Shaping a minibinder for a Promicromonospora ALF repeat protein

The starting design is a 64-residue minibinder that lays its second and third helices across a helical face of the target, an ALF repeat-containing protein from Promicromonospora. Nothing here is measured in a laboratory: all structures and effects on binding are computational predictions.

Target sequence, possibly one domain of the protein: MAHDPVPDPEEELRVAIATILGDPGTGKAVRAAAIKALDDGTVEAMTYFLETGRWIAQYEDDHVAVATVLADPSSGVAVRRAAIEALEDGSAEALASFLETGRWIAQDEDNRVAIATILGDPGTSAALRQAAVAALEGTPEDRAYFLETGRYEVE

Starting binder sequence: NERPLTEEESEELRRELREALAKMKTPLDSIKFLVKYYLKSPENEHEIVAEFLGNAIQEWKESD

In silico complex, binder last:
């Protein structure tokens, strides 16, 4: 039997790390750790990054991302509360869960309150009230659209 | 105390934060400190602490 080409294990490590670097979603700390592993270039350094160092750096990136929500003056009450809860927990899982899911649930809670405030305003036109009610009956995406754009289309 | 800070109280807080941050070695250290400070601070200080946190995050993003 002819031999199949043998994969180059060291090259596979470099490709895996380069893939992480090429991902636009990769954060600054993960990028820095990936570059450091590639600059070292040893199997030991690259393996350490992929198995361990990446996740340490990912935690730093996630911590900064949650802290960014606290620093953002536009963050609503529910979003800030959920960010605080994640930071008080402090686990990698809590931070990741907030960024992936909890933030967006909390954002929708803040959006519902903002829309309700519009409904409670005596100055709100009938057309705007109707659009606000439709948004409350819709999806989270409907509510975000109403607040960002739709409310200004009907005034 | 949840009432808004006076101008004098706000300036004192800013001075205290600047002094603490001057001791930090990296923007990441500043971020970690400010998050801890935020979590322990009363709500009426949060706007100022968040401002300093945003500045530290920007410095971290701009570093290397």
């Amino acid at each position: 039997m002819a031999h199949d080409p043998v994969p180059d294990p060291e090259e596979e490590l470099r490709v895996a790390i380069a893939t992480i670097l090429g991902d636009p979603g990769t954060g600054k700390a993960v990028r820095a750790a990936a570059i450091k592993a590639l600059d070292d270039g040893t199997v030991e350094a690259m393996t350490y990054f992929l198995e361990t160092g990446r996740w340490i750096a990912q935690y730093e990136d996630d911590h900064v991302a949650v802290a960014t929500v606290l620093a953002d003056p536009s963050s609503g009450v529910a979003v800030r509360r959920a960010a605080i809860e994640a930071l008080e927990d402090g686990s990698a899982e809590a931070l990741a869960s907030f960024l992936e899911t909890g933030r967006w649930i909390a954002q929708d809670e803040d959006n519902r309150v903002a829309i309700a405030t519009i409904l409670g305003d005596p100055g709100t036109s009938a057309a705007l009230r109707q659009a606000a009610v439709a948004a409350l009956e819709g999806t989270p995406e409907d509510r975000a659209y109403f607040l960002e754009t739709g409310r200004y289309e009907v005034e | 105390n949840e009432r808004p800070l006076t101008e004098e109280e706000s300036e004192e807080l800013r001075r205290e934060l600047r002094e603490a941050l001057a001791k930090m070695k990296t923007p990441l250290d500043s971020i970690k400190f400010l998050v801890k400070y935020y979590l322990k601070s009363p709500e009426n200080e949060h706007e100022i602490v968040a401002e300093f946190l945003g500045n530290a995050i920007q410095e971290w993003k701009e570093s290397d």

From the binder's second helix, Leu28, Ile31, Val35, Tyr38 and Leu39 cover a strip of the target that includes Glu60, His63, Val64, Leu70, Ile84, Leu87 and Glu88. From the third, Leu53, Ile57 and Trp60 cover the target's Lys28, Val64, Ala67, Thr68 and Ala71. Each trial mutates the best design so far and is compared with it.

Trial 1. What does Trp60Arg do? The binder's Trp60, in the third helix, rests against the target's Lys28 and Val64 and has a backbone hydrogen bond with that lysine. Result: The mutation is predicted to impair binding and is dropped. The binder can no longer be placed reliably on the target. Arginine probably cannot replace the broad aromatic surface, and its positive charge may sit badly beside the lysine.

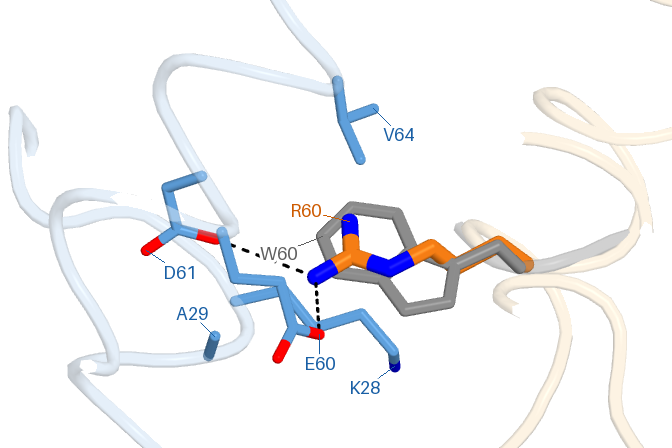
Trp60Arg near the target's Lys28, Glu60 and Val64, with the old side chain in gray, the new one in orange and target residues in blue. Only one of the repeated predictions is pictured each time, with dashes for its possible hydrogen bonds; the text counts only contacts that most of the models share.

Trial 2. How does Trp60Ser fare? This puts a small polar residue in place of the same ring against the target's Lys28 and Val64. Result: It is predicted to be severely damaging, and tryptophan stays. Again no dependable binding arrangement emerges. Serine adds no charge, so the lost ring is the likely problem common to both replacements.

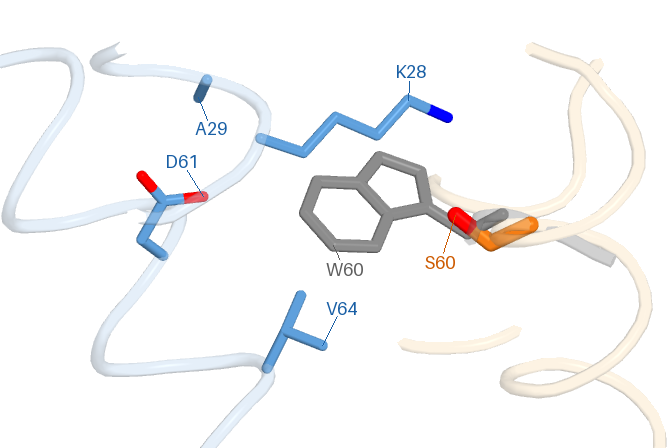
Trp60Ser with the target's Lys28, Ala29, Asp61 and Val64.

Trial 3. What about Glu2Pro? The binder's Glu2 lies in the loop at the start of the chain and has no lasting contact with the target. Result: The mutation is predicted to be tolerated, but without a gain it is not kept. Proline also stays clear of the target, and a loose chain end can probably absorb its rigidity.

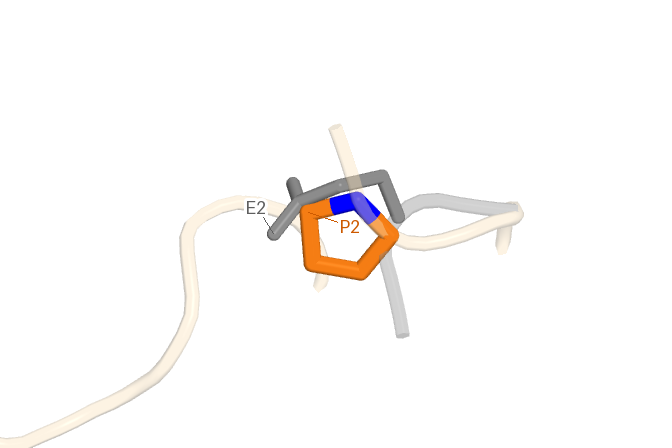
Glu2Pro, with no target residue near enough to be drawn.

Trial 4. What happens with Tyr38Pro? The binder's Tyr38, in the second helix, leans on the target's Leu70 and Ile84. Result: Proline is predicted to impair binding and is set aside. The position of the binder becomes uncertain. The mutation removes a ring from a hydrophobic patch and, because proline lacks a backbone NH, may also disturb the helix.

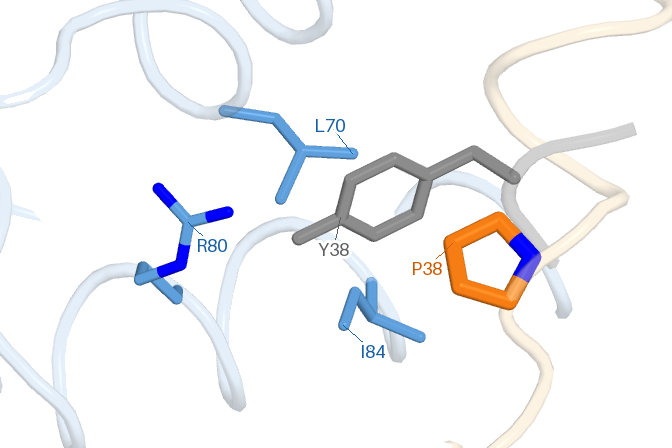
Tyr38Pro with the target's Leu70, Arg80 and Ile84.

Trial 5. What is the effect of Leu28Val? The binder's Leu28, in the second helix, lies against the target's Glu60. Result: Predicted binding is essentially unchanged, and leucine stays. Valine still reaches that glutamate, which also gains a hydrogen bond to the binder's Trp60. The two aliphatic side chains appear to do much the same job.

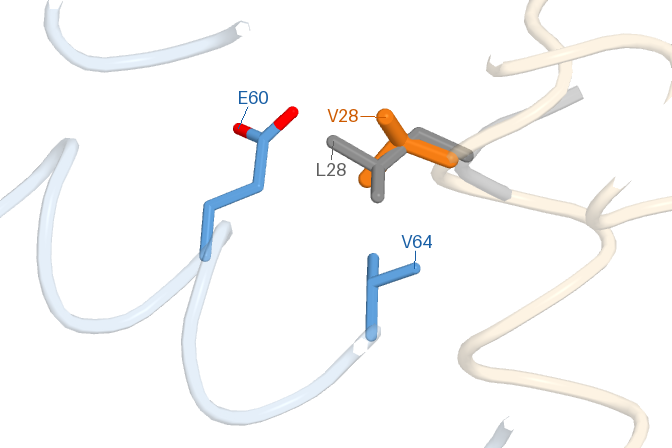
Leu28Val with the target's Glu60 and Val64.

Trial 6. How does Lys61Tyr play out? The binder's Lys61, late in the third helix, only grazes the target's Lys28. Result: The mutation is predicted to improve binding and is carried forward. Tyr61 settles against the target's Val64, while the binder's Ile57 loses touch with that valine. The binder's Lys32 also forms a salt bridge with the target's Glu60. The gain may come from covering a hydrophobic residue, from removing a positive charge near the target's lysine, or from the new bridge.

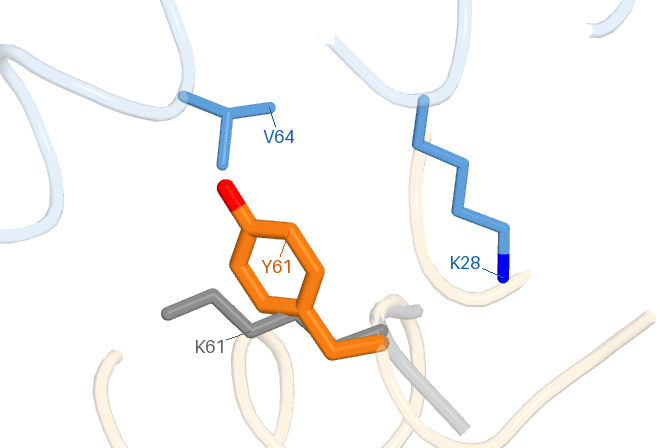
Lys61Tyr with the target's Lys28 and Val64.

Trial 7. What do Leu53Ala and Ile57Leu do together? In the binder's third helix, Leu53 covers the target's Ala67 and Ala71, and Ile57 covers Ala67 and Thr68. Result: The pair is predicted to impair binding greatly and is discarded. Ala53 only brushes Ala71, and Leu57 keeps Thr68, but neither holds Ala67. A target alanine protrudes very little, so the binder probably has to supply the bulk that reaches it. The share of each mutation is unknown.

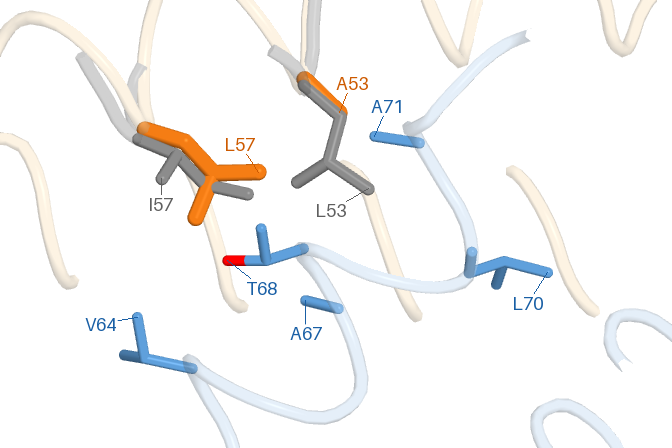
Leu53Ala and Ile57Leu with the target's Val64, Ala67, Thr68 and Ala71.

Trial 8. What follows from Lys32Met? The binder's Lys32, in the second helix, currently forms the salt bridge with the target's Glu60. Result: Methionine is predicted to be highly damaging, so lysine remains. Met32 meets the target's His63, but the bridge is gone, as are the contacts of binder Val35 with His63 and binder Tyr61 with Val64. New hydrogen bonds from binder Tyr38 to target Arg80 and binder Trp60 to target Glu60 do not compensate. A positive charge likely suits this acidic neighborhood.

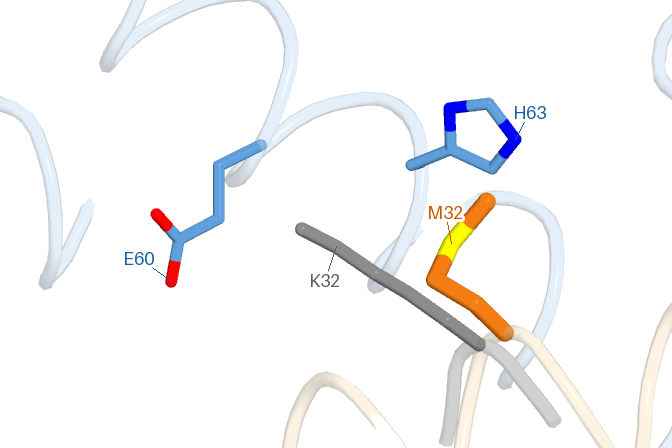
Lys32Met with the target's Glu60 and His63.

Trial 9. How do Leu28Ile and Tyr38Leu fare? The binder's Leu28 touches the target's Glu60, and its Tyr38 spans Leu70 and Ile84. Result: Together they are predicted to impair binding, and neither is kept. Ile28 still meets Glu60, but Leu38 loses Ile84 and hardly reaches Leu70, and the binder's Lys32 loses its salt bridge. Since valine is tolerated at position 28, the missing ring at 38 is the likelier cause, though it is not tested alone here.

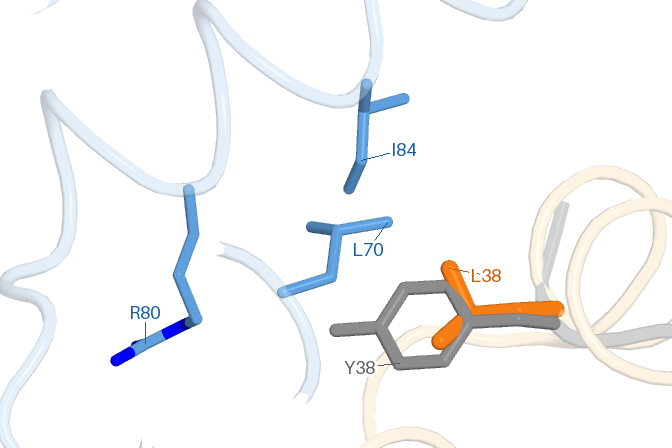
Tyr38Leu with the target's Leu70, Arg80 and Ile84.

Trial 10. What does Ala50Ser change? The binder's Ala50, in the third helix, makes only glancing contact with the target's Leu70 and Ala71. Result: Serine is predicted to be tolerated, with no real gain, and is not adopted. It hydrogen bonds to the backbone of Leu70, while binder Leu53 reaches that leucine and binder Tyr38 hydrogen bonds to the target's Arg80. Such bonds may do little more than replace those the same groups make with water.

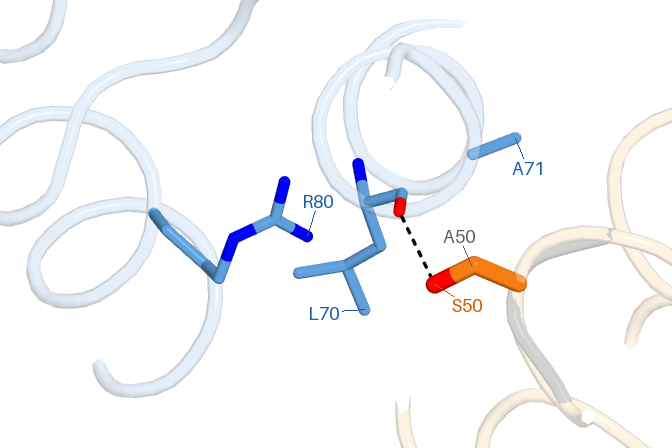
Ala50Ser with the target's Leu70, Ala71 and Arg80.

Trial 11. What about Trp60Asn? In the best design so far, the binder's Trp60 touches the target's Lys28, Ala29 and Val64 and retains its backbone hydrogen bond with the lysine. Result: Asparagine is predicted to impair binding severely and is rejected. The binder has no well-defined position on the target. Like arginine and serine, this polar side chain probably cannot supply the flat, largely nonpolar surface of tryptophan.

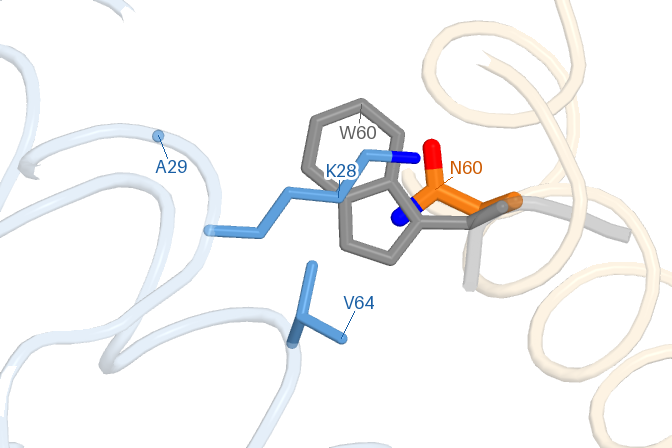
Trp60Asn with the target's Lys28, Ala29 and Val64.

Trial 12. What do Tyr38Phe and Ala50Leu do together? The binder's Tyr38 lies against the target's Leu70 and Ile84, while its Ala50 skims Leu70 and Ala71. Result: The pair is predicted to be advantageous, and both mutations are kept. Phe38 preserves the ring's contacts and Leu50 fits against Leu70, although binder Leu39 loses Ile84. Fuller hydrophobic cover around Leu70 is a plausible reason, but neither mutation can be credited alone.

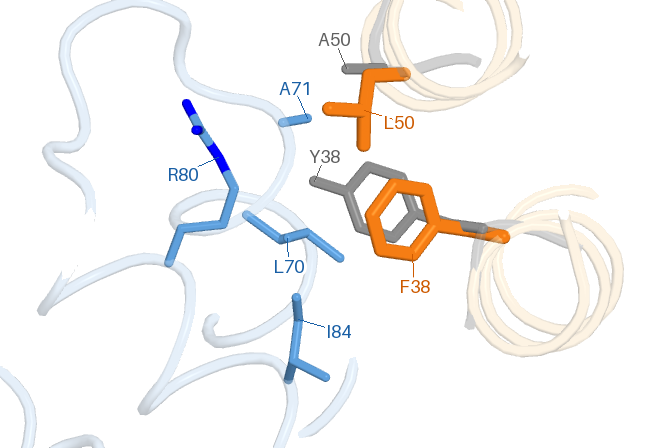
Tyr38Phe and Ala50Leu with the target's Leu70, Ala71, Arg80 and Ile84.

Trial 13. What happens with Leu28Tyr? The binder's Leu28 still rests against the target's Glu60. Result: Tyrosine is predicted to improve binding and joins the best design so far. It extends across the target's Glu60, His63 and Val64 and hydrogen bonds to the histidine. The binder's Trp60 gives up Ala29 but now lies against Glu60 and hydrogen bonds to it. Binder Val35 loses His63, and the Lys32 salt bridge disappears, so that bridge is not indispensable. A ring with a polar tip seems to suit this mixed surface, offering reach that leucine and valine lack.

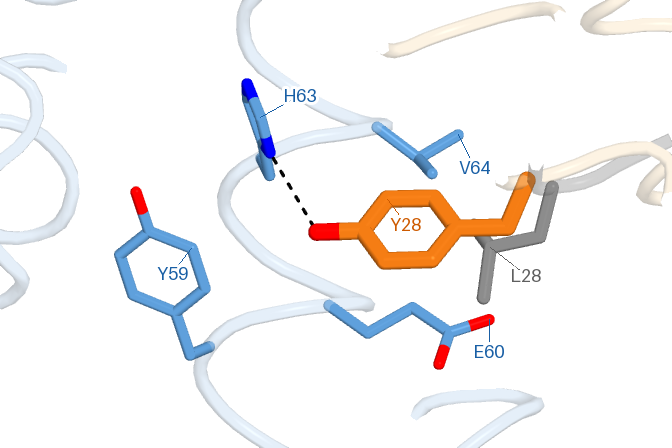
Leu28Tyr with the target's Tyr59, Glu60, His63 and Val64.

Trial 14. How does Leu39Lys fare? The binder's Leu39, in the second helix, contacts the target's Leu87 and Glu88. Result: The mutation is predicted to be very damaging and is dropped. Lys39 stays beside Glu88 without forming a salt bridge, and it loses Leu87. Covering the target's leucine appears to matter more than placing a positive charge near its glutamate.

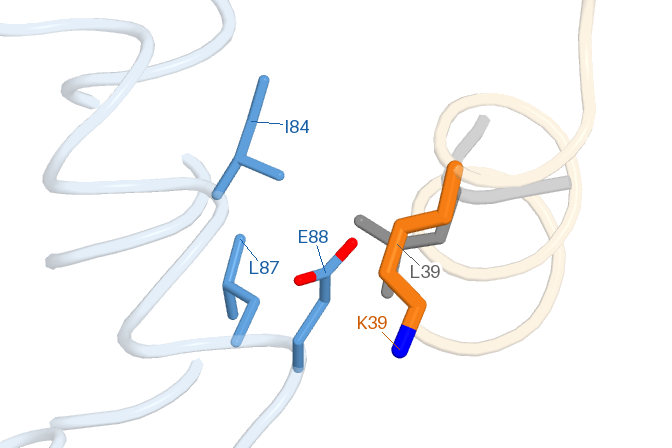
Leu39Lys with the target's Ile84, Leu87 and Glu88.

Trial 15. What is the effect of Leu53Phe with Ser63Thr? The binder's Leu53 covers the target's Ala67 and Ala71, and its Ser63, in the final loop, has a backbone hydrogen bond with the target's Lys28. Result: The pair is predicted to impair binding sharply and is not retained. Thr63 keeps the bond, Phe53 adds Leu70, and binder Leu50, Trp60 and Tyr61 gain contacts, though Trp60 parts from the target's Glu60. The contacts do not readily explain so large a setback. The ring may be too bulky, but its effect is not isolated.

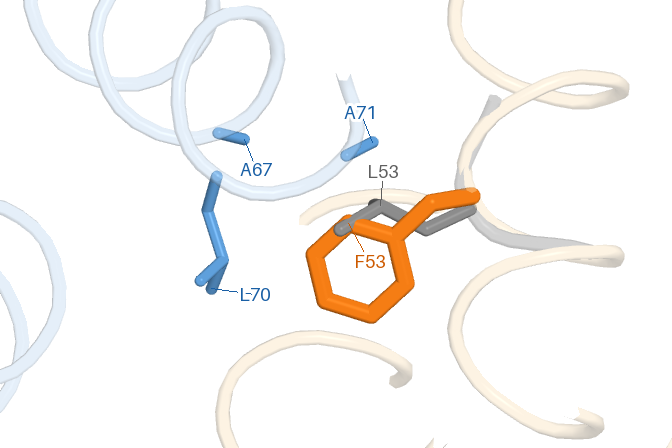
Leu53Phe with the target's Ala67, Leu70 and Ala71.

Trial 16. What comes of Lys32Asp and Leu53Val? The binder's Lys32 now only brushes the target's His63, while its Leu53 sits over Ala67 and Ala71. Result: This combination is predicted to be strongly damaging, and both mutations are discarded. Asp32 contacts His63 and binder Ile57 regains Val64, but Val53 reaches only Ala71. The negative charge near the target's Glu60, the uncovering of Ala67, or both could be responsible.

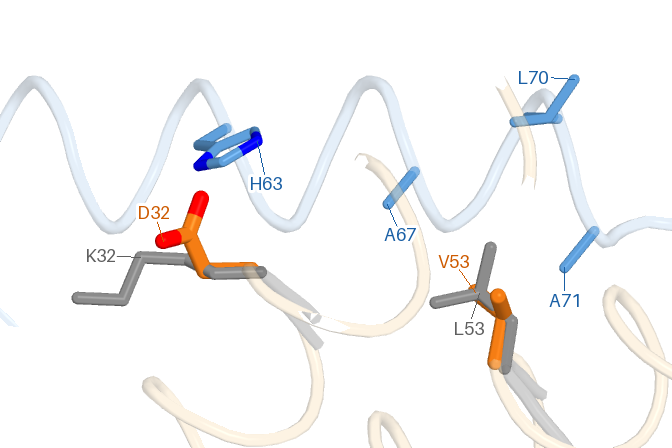
Lys32Asp and Leu53Val with the target's His63, Ala67, Leu70 and Ala71.

Trial 17. What do Gly54Phe and Ile57His do? In the binder's third helix, Gly54 just grazes the target's Ala71, and Ile57 lies against Ala67 and Thr68. Result: They are predicted to impair binding greatly, and neither is kept. Phe54 reaches the target's Ala71 and Pro73, and binder Tyr61 regains Val64. However, His57 loses Ala67, and binder Trp60 loses its hydrogen bond to Glu60. Crowding at 54 or a poorer hydrophobic fit at 57 may be the cause.

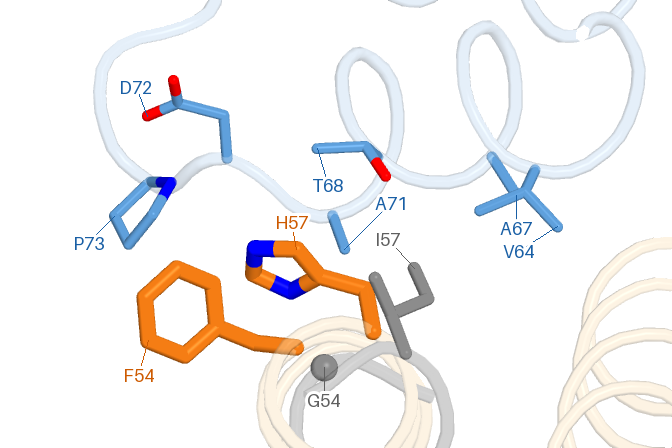
Gly54Phe and Ile57His with the target's Val64, Ala67, Thr68, Ala71 and Pro73.

The best design overall comes from trial 13 and carries Leu28Tyr, Tyr38Phe, Ala50Leu and Lys61Tyr. It is predicted to bind far better than the starting design, and its interface is modelled with confidence.

Final binder sequence: NERPLTEEESEELRRELREALAKMKTPYDSIKFLVKYFLKSPENEHEIVLEFLGNAIQEWYESD

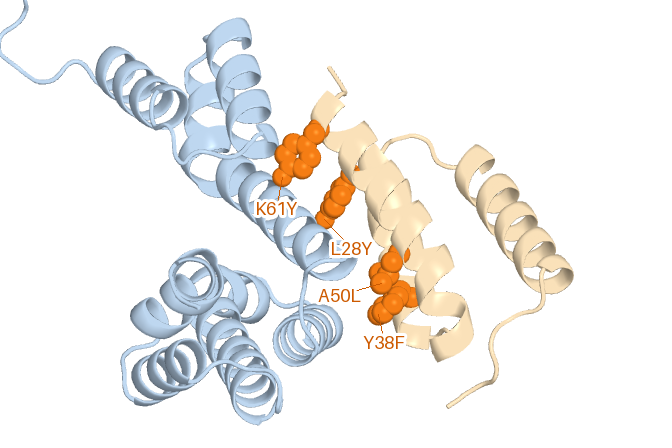
The final complex, with the target in pale blue, the binder in pale orange and the side chains that differ from the start as orange spheres.

What does this target want from a binder? The predictions favor broad hydrophobic cover with well-placed aromatic rings. On the binder, they favor tryptophan at 60 against the target's Lys28, Glu60 and Val64, tyrosine at 28 reaching His63, and phenylalanine at 38 together with leucine at 50 around Leu70. Leucine suits 39, over the target's Leu87. Leu53 and Ile57 are best left covering the target's Ala67, although they are only ever changed alongside another residue. The binder's Ile31 and Val35, never varied, complete the surface against Val64 and Leu87. Tyrosine at 61 and lysine at 32 are also favored, though neither has a firm target contact in the final model.

The predictions weigh against small or charged polar residues at binder position 60, proline at 38, lysine at 39 and methionine at 32, and against the combinations that shrink or enlarge side chains at 53 and 54. An extra hydrogen bond or contact is not enough in itself: the favored designs extend the interface while keeping the target's Ala67, Leu70 and Leu87 covered.